Shaping an antibody interface against an Spx/MgsR family regulator

A protein surface that mixes charged, small polar and aliphatic side chains poses a difficult chemical problem, because a binder must compensate for the water it strips from polar groups while also matching the shape of the surface. The target here, an Spx/MgsR family transcriptional regulator from Gammaproteobacteria, presents such a site across its helices and loops. The binder is an antibody Fv.

Target sequence: MTITLYGISNCDTVRKARRWLDDEGIDYRFHDFRQDGLEEALVKKWLSSQDWDKVINRRSTSWKALSVQERESMDAQKAAAAALASPTLIKRPVLESEGVLAFGFSESRYAALLK

Starting heavy and light variable domains: VH: QVQLVQSGAEVKKPGASVKVSCKASGYTFSEYDISWVRQAPGQGLEWMGVITYVGRTNYAQKLQGRVTMTTDTSTSTAYMELRSLRSDDTAVYYCARVINNYMDVWGQGTTVTVSS VL: DIQMTQSPSSLSASVGDRVTITCRASEDIEKYLSWYQQKPGKAPKLLIYAADTLQTGVPSRFSGSGSGTDFTLTISSLQPEDFATYYCQQAYDAPTFGQGTKLEIK

Predicted complex (target, then binder):
Amino acid sequence: MTITLYGISNCDTVRKARRWLDDEGIDYRFHDFRQDGLEEALVKKWLSSQDWDKVINRRSTSWKALSVQERESMDAQKAAAAALASPTLIKRPVLESEGVLAFGFSESRYAALLK
Amino acid sequence: QVQLVQSGAEVKKPGASVKVSCKASGYTFSEYDISWVRQAPGQGLEWMGVITYVGRTNYAQKLQGRVTMTTDTSTSTAYMELRSLRSDDTAVYYCARVINNYMDVWGQGTTVTVSS
Amino acid sequence: DIQMTQSPSSLSASVGDRVTITCRASEDIEKYLSWYQQKPGKAPKLLIYAADTLQTGVPSRFSGSGSGTDFTLTISSLQPEDFATYYCQQAYDAPTFGQGTKLEIK
């Protein structure tokens, strides 16, 4: 099973997820949105399988910095464009493996998905 | 060490503008948002707005139209300009680095006095 | 805007006392709440974020609790250096601060 964890290394939930994975002895690759980039195809893949409000963090400073019109007219296509312009809009971390795609971190959810 | 060092005190007349600088060091400036917070004498803290690391801004509604926040990544410096000053704009102005929705490092503050 | 109401507005306590400060939000903010300490003439200092997570370097006598609308900052054994004003701040929407609680040491 190949596990990829996406995020931004200075993000608190990303650090918590990585610590949990390390403590559990689970191998994974870390992909930093800023260092390693964020491809349009990847973001569109996520948004094709999830409602956009499951992918986009509406509590982020990046969301709050969008205009009222941008927020009110949000849909999957606009969410992809916004996330590519401001990757911190994406709920972090993103856990991806065969048959697994999860946004955000909780220990109980990760245990259910990976064990 | 992470530091935010602000420009010096300003004395202004009503109707003027002020531009406060906030120079960052000890971290990768272009990876964090910067917020501005002010505090009138003897009063509490008031959030003024934020500039995101990609340059988008979100201003407190009460200041919309009078405030501009910018950054210069080549000098690792954030700026806040407040226009059409009034006596009730007299305050200490703080910049702060934002991470995960909280302000973890603050500048020393800049006193702006607006004499009526 | 989300209104944040702190209580009490001021209090006096002795070294060693357990001190509790409360903060109430006008609507559900989940756990998007931070606590700051400000000493006279100084910038605020982050103590607690995400309602209950202690910032690195902050003494363990400080703790936070709550979710939704009601939040508490506790100092388990007050020290002389804890004289300050304390502010809560919500980050659920456009940030707003409580009015502050001034803690005086007897």

Residues are numbered sequentially along each chain, without an antibody numbering scheme. Every structure and outcome described is a computed view of the interface, and none is a laboratory measurement. Each design is made from, and compared with, the best design so far, called the incumbent.

1. Against the target, the light Y92E variant is predicted to perform far worse than the incumbent, here the starting design. Light Y92, in CDR-L3, lies against target R59 and hydrogen bonds to it through its own backbone. Glutamate might seem a natural partner for arginine, yet no reliable binding arrangement emerges. This suggests that the aromatic surface is worth more here than an opposite charge, and tyrosine is retained.

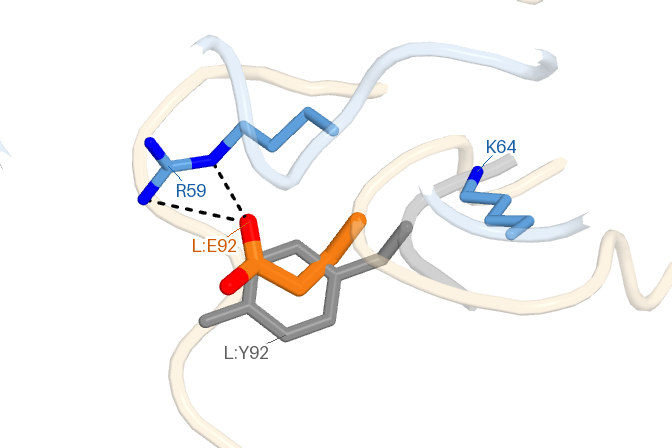
Light Y92E beside target R59 and K64, with the old side chain in gray, the new one in orange and target residues in blue. Throughout, dashed lines are the polar contacts of just the one model drawn; the text goes by what most predictions agree on, which may be fewer bonds.

2. With heavy Y53R and heavy N58M, predicted affinity for the target worsens greatly. In the incumbent's CDR-H2, Y53 rests on target T88, while N58 contacts target K64 and A65 and hydrogen bonds to the K64 backbone. The pair removes both a ring and an amide, and the variant cannot be placed with confidence. Either loss could be responsible, and neither substitution is kept.

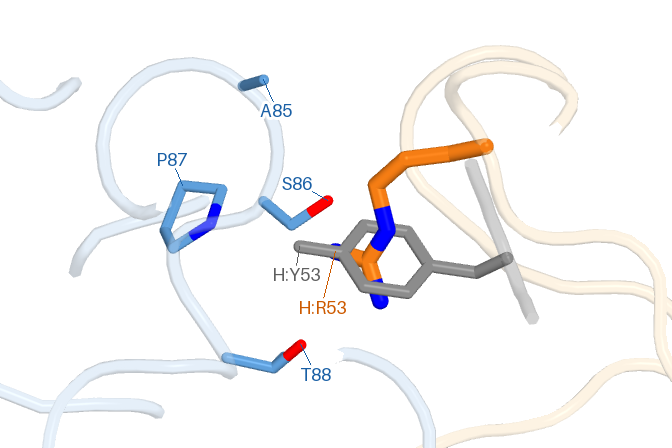
Heavy Y53R with target A85, S86, P87 and T88.

3. Relative to the incumbent, heavy N58Y makes the modelled interaction much weaker. The asparagine's hydrogen bond to the target K64 backbone and its packing against K64 and A65 give way to an uncertain complex. Because this substitution stands alone, it shows that position 58 is itself sensitive, plausibly because a compact amide reaches the backbone where a larger side chain fits poorly. Asparagine stays.

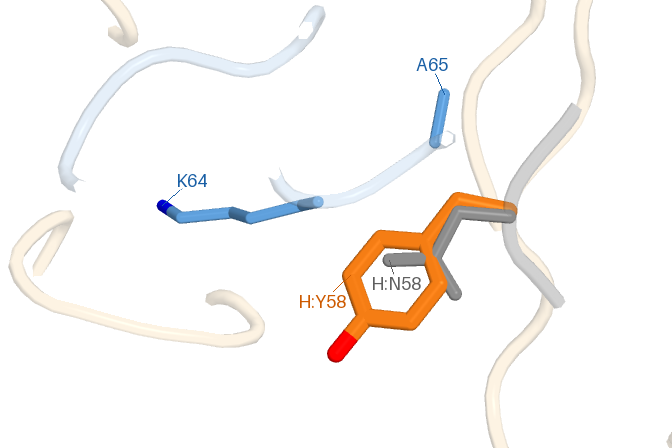
Heavy N58Y with target K64 and A65.

4. The heavy N101Y form of the binder is expected to grip the target far less tightly. Heavy N101, in CDR-H3, hydrogen bonds to the backbone of target R59 in a loop, whereas the tyrosine variant has no dependable pose. A bond to the main chain demands a particular distance and angle, which the much longer tyrosine probably cannot reproduce. The incumbent stands.

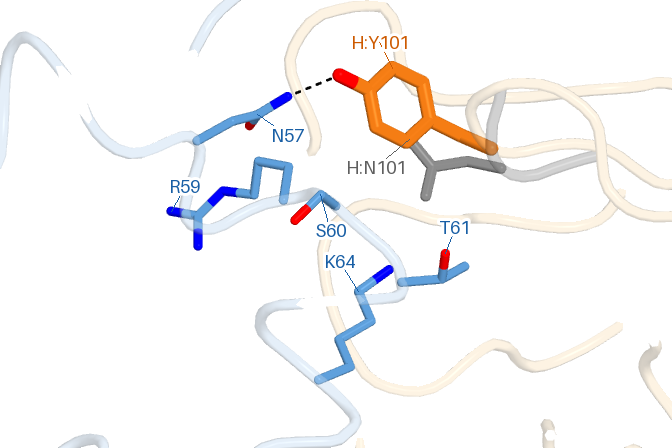
Heavy N101Y with target N57, R59, S60, T61 and K64.

5. The variant combining heavy D33F and heavy I99L is predicted to perform much worse than the incumbent. Heavy D33, in CDR-H1, hydrogen bonds to target T61, and heavy I99, in CDR-H3, sits against target N10. Neither replacement can be assigned trustworthy contacts. Phenylalanine cannot take over the carboxylate's hydrogen bond, making it the likelier cause, although leucine's different branching may also matter. Both are discarded.

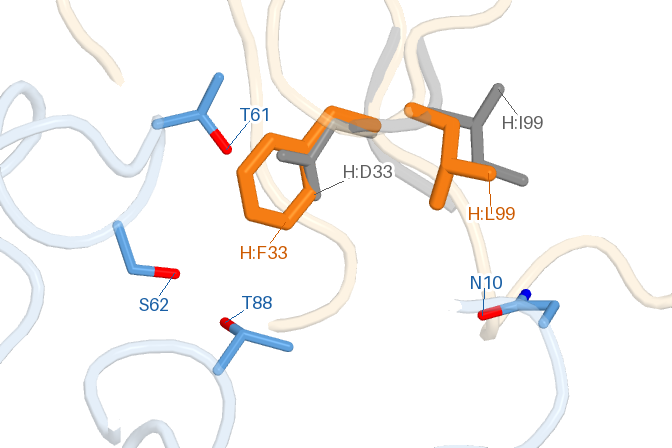
Heavy D33F and I99L, laid onto the earlier design's pose, with target N10, T61, S62 and T88.

6. With heavy Y32G, computed affinity is approximately maintained. The CDR-H1 tyrosine contacts and hydrogen bonds to target N10, whereas glycine only grazes target R34. New hydrogen bonds appear elsewhere, from the heavy S30 backbone to target R34, from the heavy E31 backbone to target N10, and from heavy R56 to the target A65 backbone. These may offset the missing ring, but without a clear gain the incumbent keeps its tyrosine.

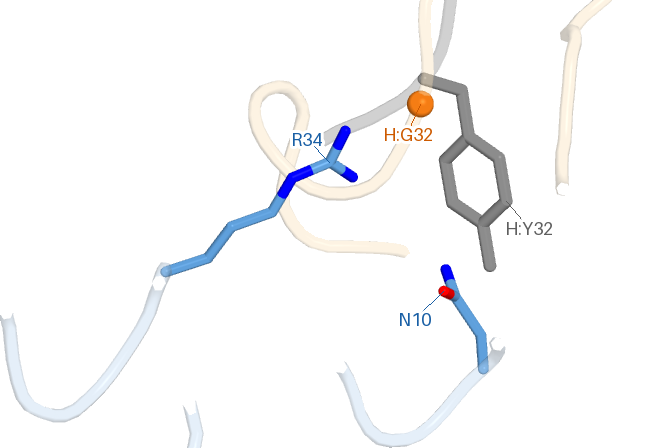
Heavy Y32G with target N10 and R34.

7. Relative to the incumbent, heavy Y53M with heavy R56Y makes the predicted interaction far weaker. The pair removes the ring that meets target T88, along with the arginine that touches target L66 and forms a salt bridge with target E70. No credible arrangement replaces these contacts, so the effects cannot be separated, and the design is set aside.

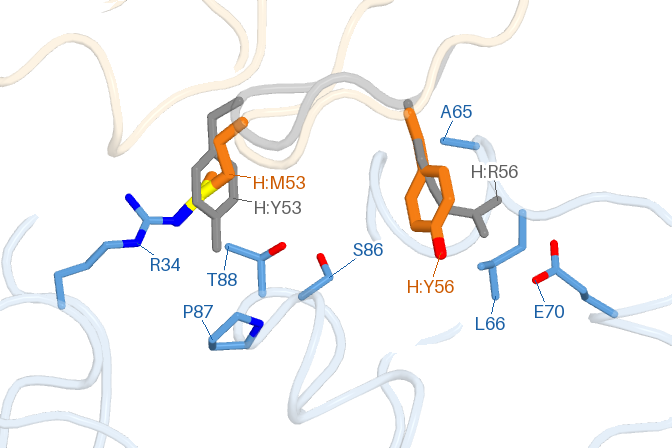
Heavy R56Y and Y53M with target residues including A65, L66, E70, S86 and T88.

8. The form carrying heavy V54I and light Y92W is predicted to grip the target more tightly. Heavy V54 only brushes target A85 and S86, while isoleucine, larger by one carbon, settles against S86. Light W92 preserves both the packing against target R59 and the backbone hydrogen bond to it, consistent with an aromatic face suiting the flat guanidinium group. Either substitution could supply the gain, and both enter the new incumbent.

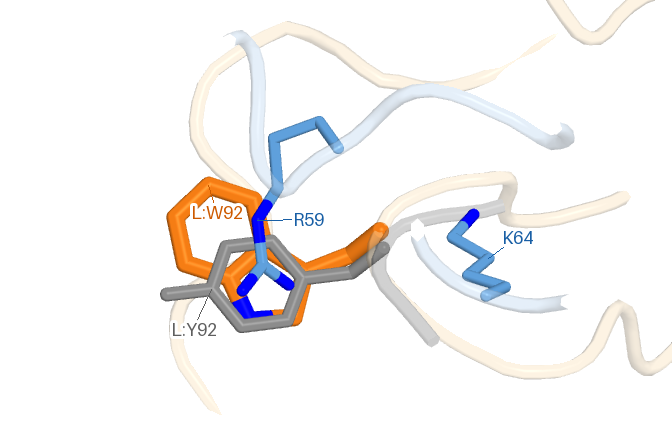
Light Y92W with target R59 and K64.

9. Against the target, the variant with heavy Y53L and heavy N100Y is computed to fare far worse than the incumbent. Heavy Y53 now hydrogen bonds to target S86 besides resting on T88, and heavy N100 contacts target D12. Leucine lacks the hydroxyl, and tyrosine adds considerable bulk to CDR-H3. Either might disturb the fit, but the complex is too uncertain to say which. Neither is carried forward.

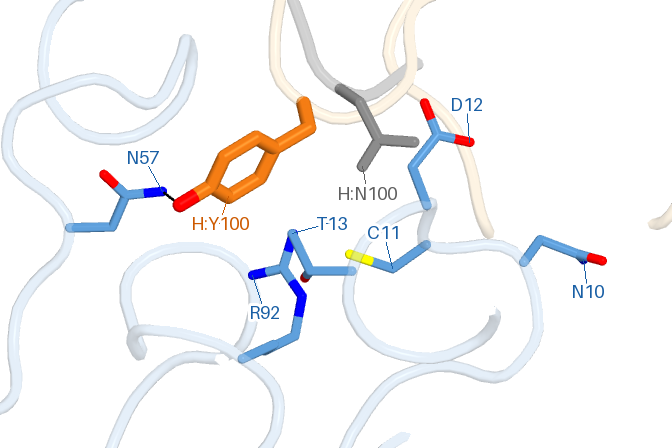
Heavy N100Y with target N10, C11, D12, T13, N57 and R92.

10. With light A94D, predicted affinity improves. The CDR-L3 alanine has no consistent contact with the target, and aspartate makes only glancing contact with target K64, although neighboring light D93 gains a salt bridge to target R59. The direct contact explains little. Added negative charge may instead favor the loop's approach to these basic residues. This design becomes the incumbent.

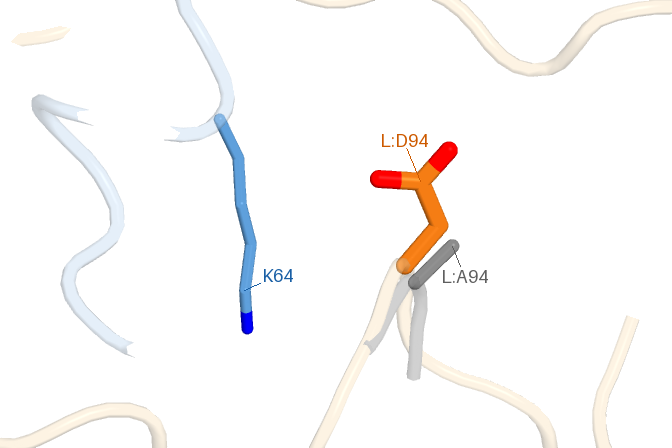
Light A94D with target K64.

11. Relative to the incumbent, heavy T52I with heavy R56W makes the modelled interaction stronger. Threonine scarcely reaches target T61, S62 and A65, whereas isoleucine packs against them. Heavy R56 contacts target A65 and L66 and pairs with E70. Tryptophan gives up that salt bridge but spreads across target S62, A65, L66, A85, S86 and L89, and heavy N58 regains its hydrogen bond to the target K64 backbone. Burial of this largely nonpolar patch plausibly outweighs the lost ion pair, though neither substitution is tested alone. Both are adopted.

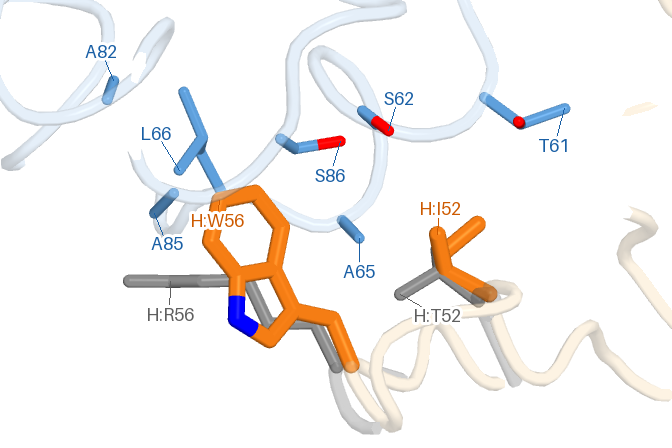
Heavy R56W and T52I with target T61, S62, A65, L66, A82, A85 and S86.

12. The binder bearing heavy D33I and heavy W56K is expected to hold the target much less tightly. Isoleucine cannot make the aspartate's hydrogen bond to target T61, and a slender, charged lysine is unlikely to cover the patch occupied by tryptophan. Although lysine could in principle pair with target E70, no convincing complex is obtained. Both changes may contribute, and the incumbent is unchanged.

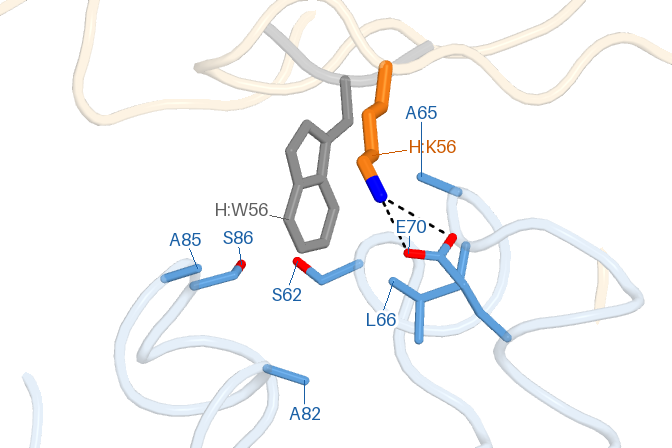
Heavy W56K with target S62, A65, L66, E70, A82, A85 and S86.

13. The variant with heavy D33S and heavy Y53R is predicted to perform far worse than the incumbent. Heavy Y53 by now hydrogen bonds to target S86 and to the side chain and backbone of T88, against which it also packs. Arginine probably cannot copy that geometry, and serine may be too short to replace heavy D33 at target T61. The variant's placement is unresolved, leaving both explanations open, and it is not kept.

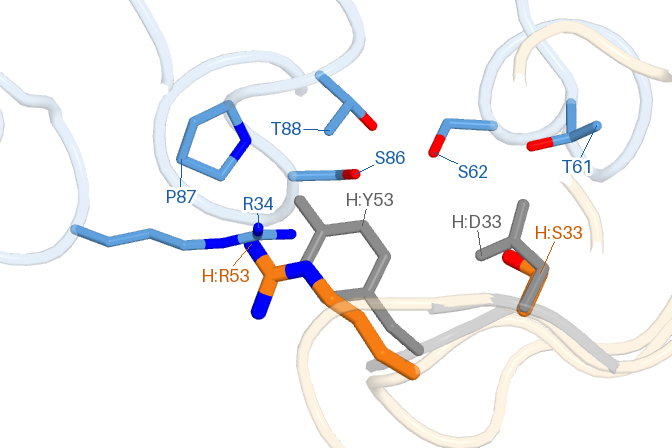
Heavy Y53R and D33S, laid onto the earlier design's pose, with target R34, T61, S62, S86, P87 and T88.

14. With heavy Y32R and light W92K, computed affinity falls sharply. The tyrosine's hydrogen bond to target N10 and the tryptophan's contacts with target R59 give way to an ill-defined complex. Lysine removes an aromatic face and brings like charge toward R59, which fits the earlier inference that light position 92 prefers a ring. However, tolerance of glycine at heavy position 32 does not establish that arginine is harmless there. Both substitutions are dropped.

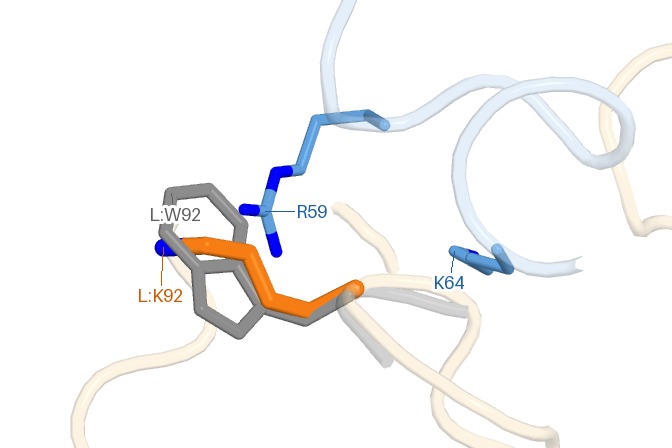
Light W92K, laid onto the earlier design's pose, with target R59 and K64.

15. Relative to the incumbent, heavy N101G with light Y32V makes the predicted interaction much weaker. Heavy N101 hydrogen bonds to target K64 and the R59 backbone, while light Y32, in CDR-L1, lies against R59. Neither smaller replacement keeps a persistent contact, and heavy N58 also loses its bond to the target K64 backbone. The pair appears to loosen the hold on this whole segment, and the incumbent remains.

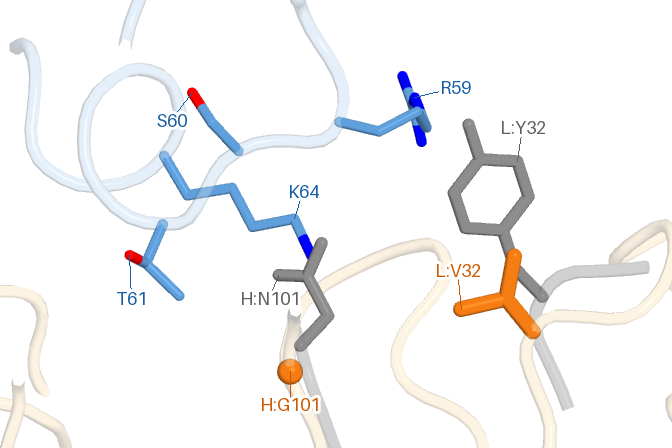
Heavy N101G and light Y32V with target R59, S60, T61 and K64.

The best design overall is design 11, which carries heavy T52I, V54I and R56W together with light Y92W and A94D. It is predicted to bind far better than the starting design, and its interface is modelled with confidence.

Final sequence: VH: QVQLVQSGAEVKKPGASVKVSCKASGYTFSEYDISWVRQAPGQGLEWMGVIIYIGWTNYAQKLQGRVTMTTDTSTSTAYMELRSLRSDDTAVYYCARVINNYMDVWGQGTTVTVSS VL: DIQMTQSPSSLSASVGDRVTITCRASEDIEKYLSWYQQKPGKAPKLLIYAADTLQTGVPSRFSGSGSGTDFTLTISSLQPEDFATYYCQQAWDDPTFGQGTKLEIK

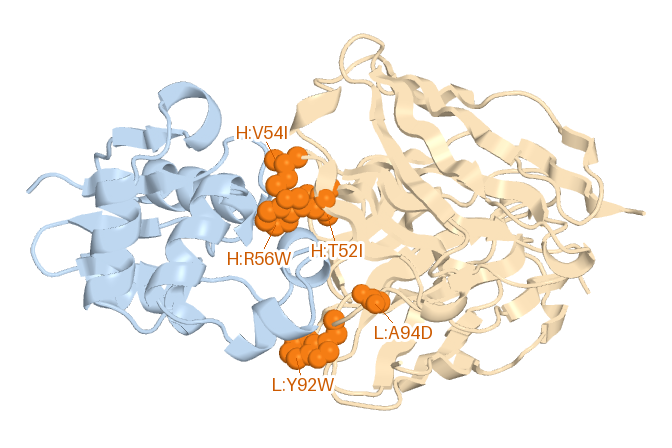
The whole final complex, with the target in pale blue, the binder in pale orange and side chains that differ from the start as orange spheres.

The predictions favor a binder that covers the target surface around A65, L66, A85, S86 and L89 with large hydrophobic side chains from CDR-H2, namely tryptophan at heavy 56 and isoleucine at heavy 52 and 54. Around target R59 and K64 they favor aromatic residues at light 32 and 92, backbone hydrogen bonds from CDR-L3, and an acidic residue at light 94. Polar contacts complete the interface: heavy E31 pairs with target R34, heavy D33 with T61, heavy Y53 with S86 and T88, and light Y49 with D12, while the compact asparagines at heavy 58 and 101 reach the target backbone. Heavy Y32 appears less essential, since glycine there performs about equally.

The clearest changes to avoid, each predicted to be costly on its own, are tyrosine at heavy 58 or 101 and glutamate at light 92. The predictions also disfavor designs that replace heavy D33 or Y53, put lysine in place of either interface tryptophan, or shrink heavy N101 and light Y32 together, although that evidence comes entirely from paired substitutions.